Side-chain replacements in a nanobody designed against XisI protein

The starting design is a 113-residue nanobody (VHH) with no reliably defined position on its target, the XisI protein from Thiothrix subterranea. All structures and binding effects described here are computed, and none has been measured.

Target sequence: METPVAFYQRCIKQILSKYGTLKTDDSETELIFDDERMRYLVMWLGWRGHKRIHECAIHIDIVDEQIVIQWNDTEELLDETLMEMGVPKTAICLGTIPPEFRAATLPEESSLYQKAA

Starting design: QVQLQESGGGLVQPGGSLRLSCAASGTGASNNGKGWYRQAPGKERELVASITSSGLTVYAESVEGRFTISRDNVKNTLYLQMNSLKPEDTAMYYCRDFKYESWGQGTQVTVSS

Nanobody residues are numbered sequentially along the chain, not by an antibody convention. Each trial is compared with the current lead, initially the starting design.

Trial 1. Ser102Phe, in the binder's CDR3, is predicted to be an affinity-reducing change. A small hydroxyl side chain gives way to a large aromatic one, but neither version docks convincingly, so no contact explains the loss.

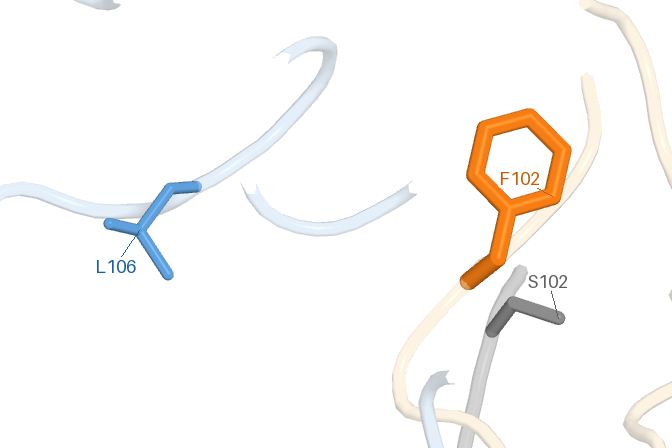
Ser102Phe is shown with target Leu106; in all close-ups the old side chain is gray, the new one orange and the target's residues blue. Here and below, any dashes link polar atoms that lie close in one sampled model; only those that persist from model to model count as bonds in the text.

Trial 2. Predicted affinity for the Ser50Asp variant goes down. The replacement adds a negative charge to CDR2, and the binder's placement stays too uncertain to say what that charge meets.

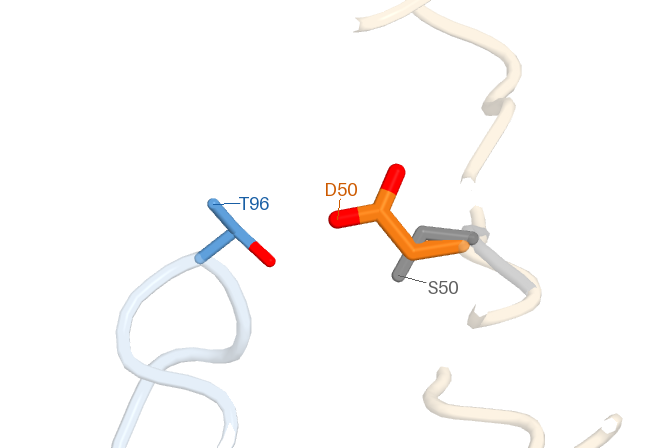
Ser50Asp is shown with target Thr96, the old binder overlaid on the new pose.

Trial 3. Introduced into the current lead, Phe98Lys produces a loss in modelled binding. An aromatic ring in CDR3 becomes a flexible, positively charged chain, and no dependable binding mode emerges.

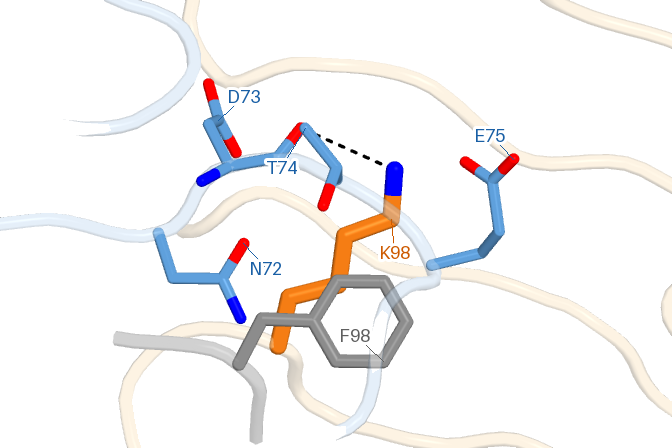
Phe98Lys is shown with target Asn72, Asp73, Thr74 and Glu75.

Trial 4. Gly33Ser, within CDR1, is expected to disfavor binding. Serine permits fewer backbone conformations than glycine, which may matter here, although there are no trustworthy contacts to support that inference.

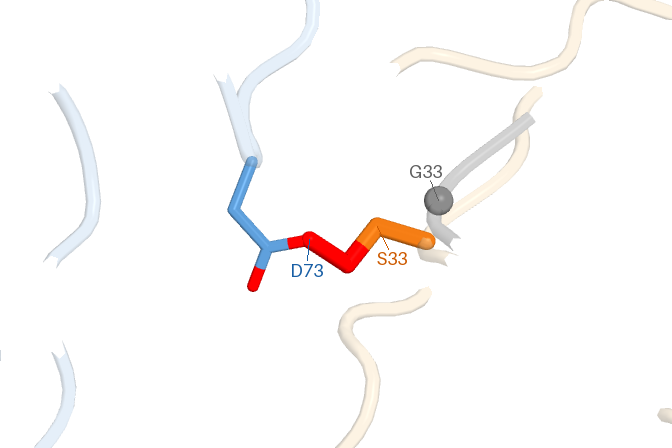
Gly33Ser is shown with target Asp73.

Trial 5. Pairing Ser53Gln in CDR2 with Phe98Ser in CDR3 gives poorer predicted binding. One replacement lengthens a polar side chain and the other removes a ring. The binder still has no settled position, and the two effects cannot be separated.

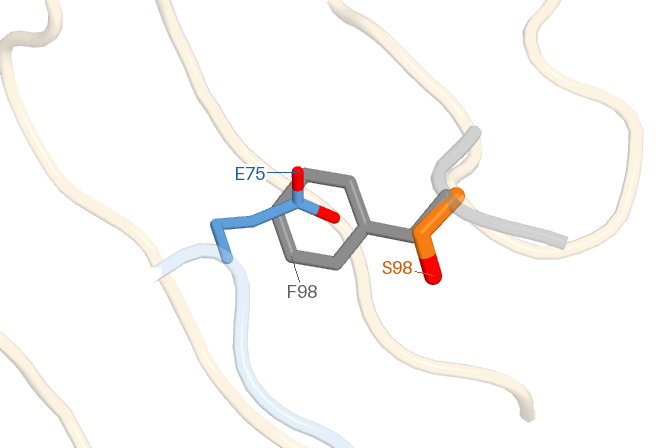
Phe98Ser is shown with target Glu75, the old binder overlaid on the new pose.

Trial 6. Phe98Thr with Tyr100Leu is computed to be an affinity-reducing combination. Two CDR3 aromatics become smaller residues, which could cost packing surface, but the interface remains undefined and neither can be singled out.

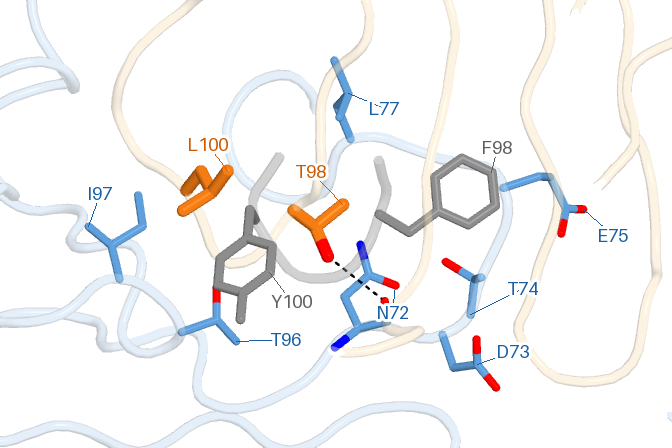
Phe98Thr and Tyr100Leu are shown with target Asn72 through Glu75, Leu77, Thr96 and Ile97.

Trial 7. Predicted affinity for the Tyr100Asn variant falls. A short polar amide replaces the CDR3 ring. The result suggests that bulk or hydrophobic surface is useful here, though neither model locates the binder reliably.

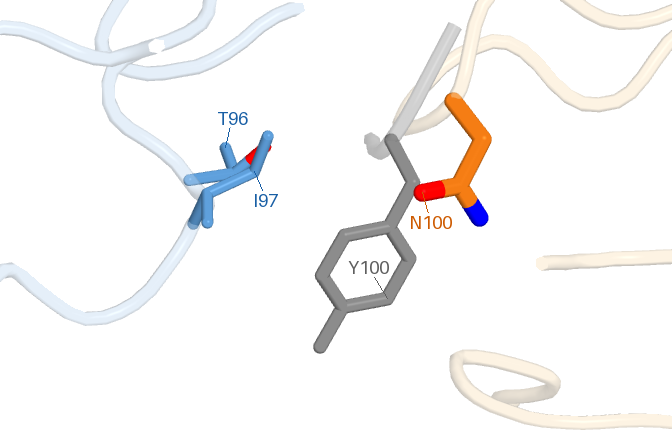
Tyr100Asn is shown with target Thr96 and Ile97.

Trial 8. Introduced together, Ser50Leu in CDR2 and Ser102Arg in CDR3 produce a loss in computed binding. Both serines become larger residues, one hydrophobic and one charged. Docking remains uncertain, and the loss belongs to the pair.

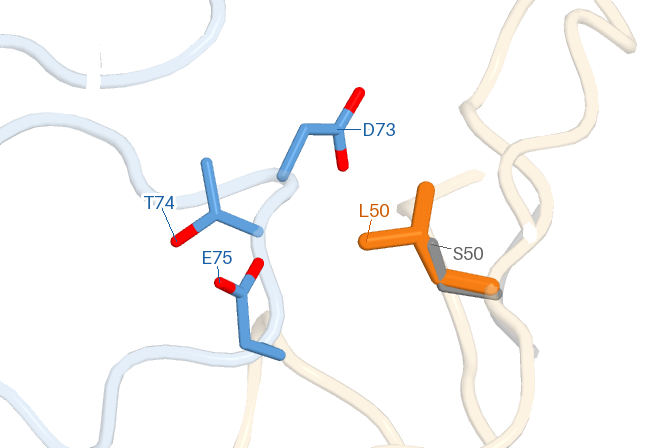
Ser50Leu is shown with target Asp73, Thr74 and Glu75, the old binder overlaid on the new pose.

Trial 9. Tyr100Phe, within CDR3, has an essentially neutral influence on predicted binding, and the placement is still unresolved. Only the hydroxyl is removed. Set beside the loss with asparagine, this suggests that the ring matters more than its polar tip. Tyrosine is retained.

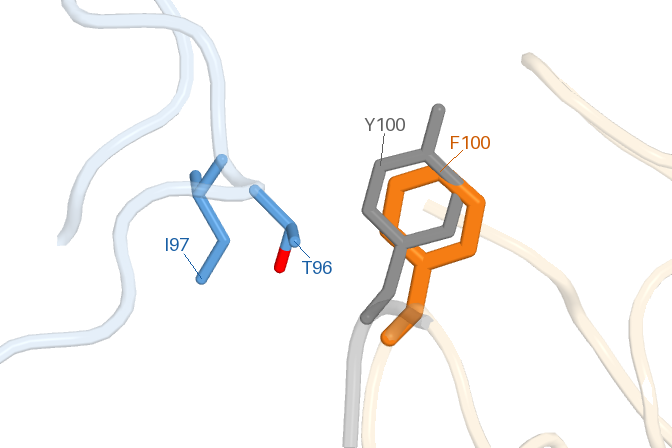
Tyr100Phe is shown with target Thr96 and Ile97.

Trial 10. For Ser50Asn, the result is poorer modelled binding, again without interpretable contacts. Asparagine resembles aspartate but is uncharged, so charge alone probably does not explain trial 2. Every residue tried at this CDR2 position is larger than serine, which may point to limited room. The starting design remains the current lead.

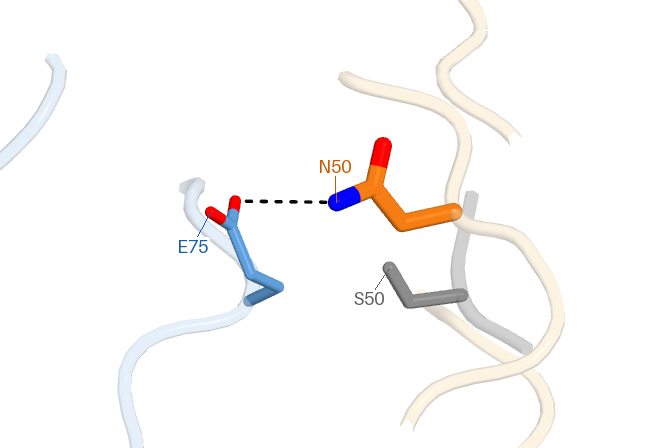
Ser50Asn is shown with target Glu75.

Trial 11. Ser54Leu in CDR2 with Phe98His in CDR3 is predicted to be an affinity-enhancing combination, and the binder now adopts a defined pose. Leu54 lies against target Glu55 and makes a backbone hydrogen bond to target Arg48. His98 rests along the target loop from Asn72 to Glu75 and hydrogen-bonds to the backbone of Thr74.

Histidine keeps a flat ring while adding nitrogens that can pair with a polar loop, and leucine offers more packing surface than serine. Either or both could account for the gain. Both are carried forward in the current lead.

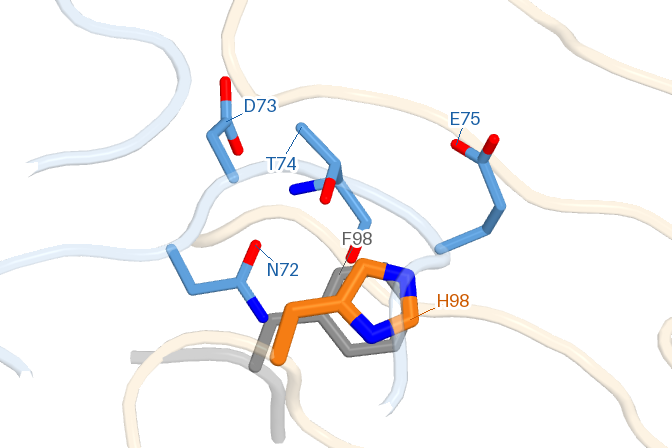
Phe98His is shown with target Asn72, Asp73, Thr74 and Glu75.

Trial 12. Predicted affinity for the variant combining Asn32Pro and Tyr100Lys drops sharply. In the current lead, Asn32 in CDR1 only grazes target Asp73, while Tyr100 in CDR3 packs against target Thr96. The variant no longer has a credible pose. Proline may distort CDR1, and losing the ring at position 100 would fit trials 6 and 7, but the effects are not separable. Both replacements are discarded.

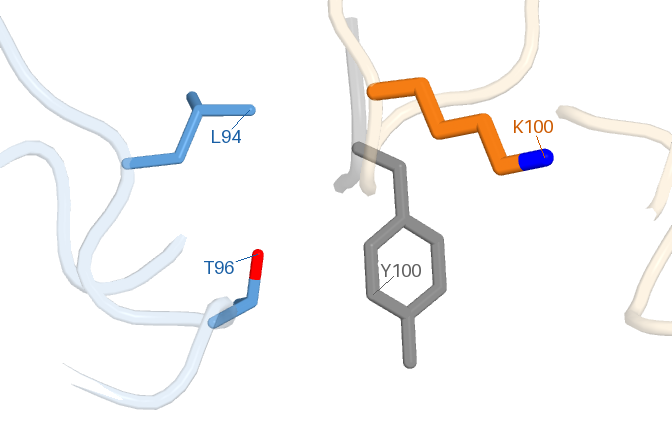
Tyr100Lys is shown with target Leu94 and Thr96, the variant overlaid on the earlier design's pose.

Trial 13. Introduced into the current lead, Ser53Arg produces a gain in modelled binding. The CDR2 serine makes two hydrogen bonds to target Asp73, one of them involving backbone. Arginine keeps the backbone bond, trades the other for packing against Asp73, and forms a salt bridge with target Glu55. A long, positively charged side chain plausibly suits a site bordered by two acidic residues. Arg53 joins the current lead.

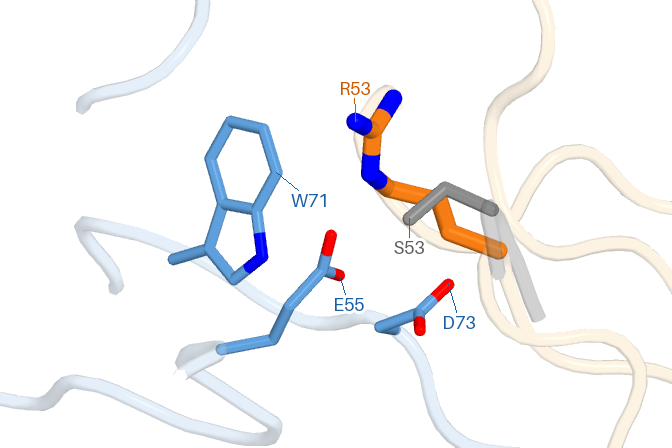
Ser53Arg is shown with target Glu55, Trp71 and Asp73.

Trial 14. Thr52Ala in CDR2 with Lys99Tyr in CDR3 has about no net influence on expected binding. Alanine, like threonine, makes only marginal contact with target Asp73. Tyrosine reproduces the lysine's contacts: packing against target Trp71 and Thr96, a backbone-to-backbone hydrogen bond with Asn72, and a backbone hydrogen bond to Thr96. Position 99 therefore seems to rely on its main chain and on general bulk more than on charge, although opposing effects could cancel. Neither replacement is kept.

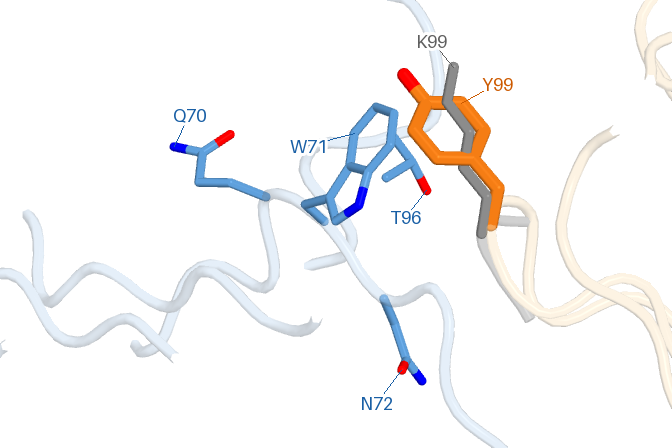
Lys99Tyr is shown with target Gln70, Trp71, Asn72 and Thr96.

Trial 15. For Val58Tyr, the result is much poorer predicted binding. The CDR2 valine just brushes target Glu75, and with tyrosine the binder's position becomes uncertain. The larger ring may not fit, in which case the light contact is no sign of free space. Valine stays.

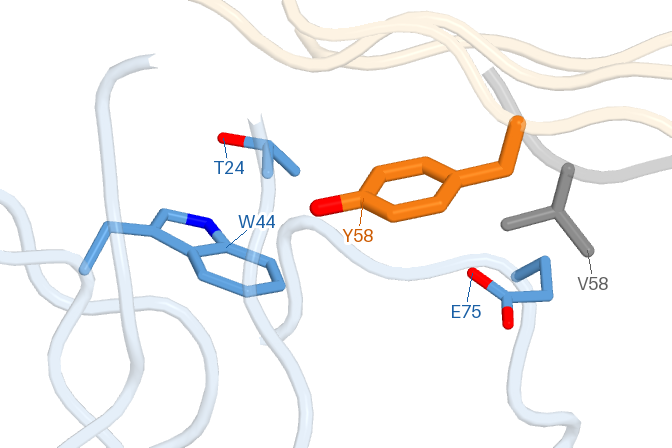
Val58Tyr is shown with target Thr24, Trp44 and Glu75.

Trial 16. Thr52Asn, in CDR2, is computed to be a strongly affinity-enhancing change. Threonine scarcely reaches target Asp73, whereas asparagine packs against it. The amide extends a little farther and is compatible with an acidic neighbor, so a closer fit is a reasonable inference. No new hydrogen bond appears at this position, however, and the contact explains only part of so large a gain. Asn52 enters the current lead.

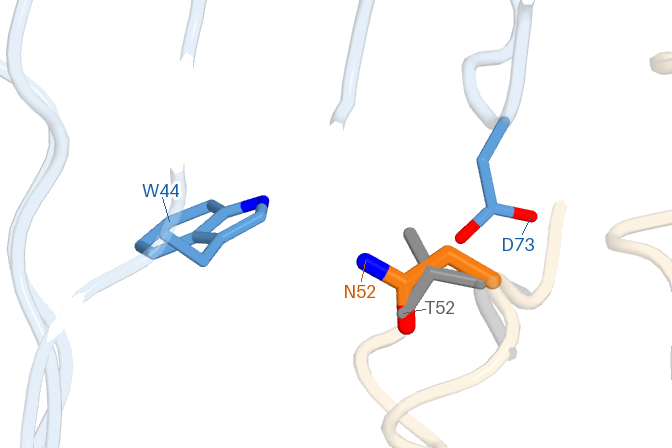
Thr52Asn is shown with target Trp44 and Asp73.

Trial 17. Predicted affinity for the His98Leu variant stays about the same. Leucine preserves this CDR3 position's packing against target Asp73 and Thr74, but loses the contact with Glu75 and the hydrogen bond to the Thr74 backbone. Meanwhile, binder Arg96 gains hydrogen bonds to the backbone of target Glu75 and Glu76, which may compensate. The histidine's own hydrogen bond thus appears dispensable in this setting. His98 is retained.

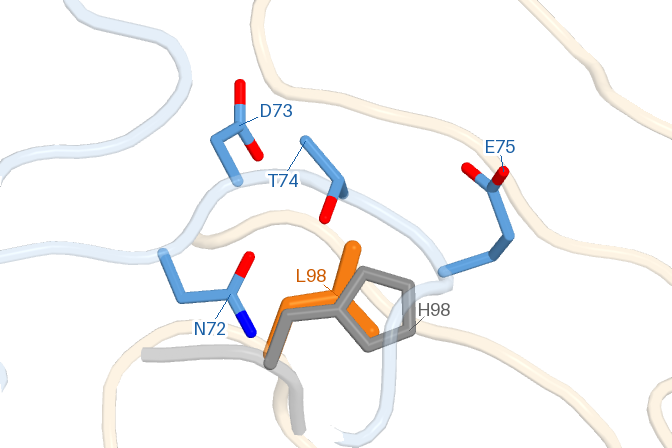
His98Leu is shown with target Asn72, Asp73, Thr74 and Glu75.

Trial 18. Introduced into the current lead, Asn52Arg produces a large loss in modelled binding. Arginine still packs against target Asp73, and adds contact with target Trp44 and a salt bridge to target Glu75. However, binder Leu54 loses the packing it has in the current lead against target Trp44 and Ile53. The long side chain probably displaces its CDR2 neighbor, at a cost that the salt bridge does not repay. Asparagine stays.

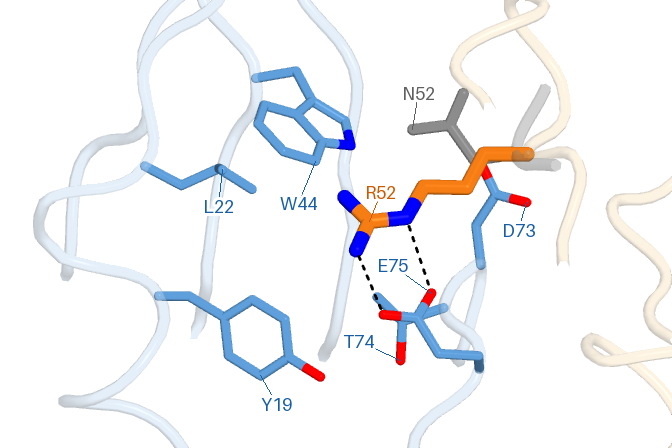
Asn52Arg is shown with target Tyr19, Leu22, Trp44, Asp73, Thr74 and Glu75.

The best design overall is that of trial 16, carrying Thr52Asn, Ser53Arg, Ser54Leu and Phe98His. It is predicted to bind far better than the starting design, with moderate confidence in the interface.

Final design: QVQLQESGGGLVQPGGSLRLSCAASGTGASNNGKGWYRQAPGKERELVASINRLGLTVYAESVEGRFTISRDNVKNTLYLQMNSLKPEDTAMYYCRDHKYESWGQGTQVTVSS

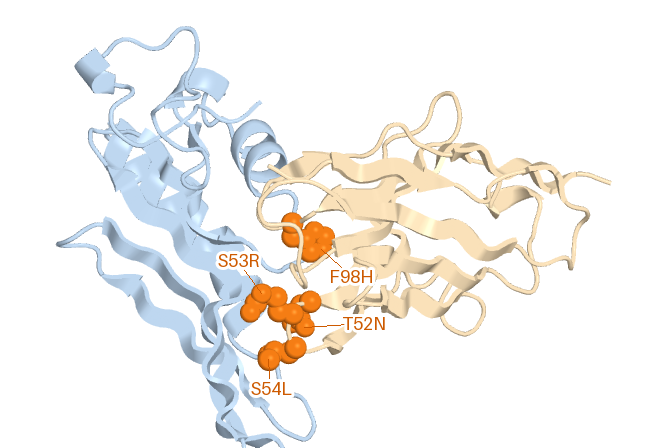
The final complex is shown with the target in pale blue, the binder in pale orange and the side chains that differ from the start as orange spheres.

The predictions favor a binder that surrounds the target's acidic Asp73–Glu76 loop and covers the neighboring strands. In CDR2, they favor a compact amide at position 52 against target Asp73, arginine at 53 to reach target Glu55, and leucine at 54 against target Trp44 and Ile53, although that leucine is never tested alone. In CDR3, position 98 accepts histidine or leucine along the loop, position 99 supplies packing and a backbone bond to target Asn72, and position 100 appears to need an aromatic ring against target Thr96.

Several unvaried framework residues complete the modelled interface: binder Tyr37 and Trp103 pack against target Leu77, and binder Arg45 forms a salt bridge with target Glu80. Binder Glu101 sits near the like-charged target Asp79, a possible liability that is untested.

The predictions disfavor tyrosine at binder position 58, arginine at 52 and removal of the ring at 100. Less securely, because those trials lack a defined pose, they also disfavor enlarging Gly33, Ser50 or Ser102, or placing lysine at 98. Positive charge appears to help on this acidic surface where it fits without disturbing the adjacent hydrophobic packing.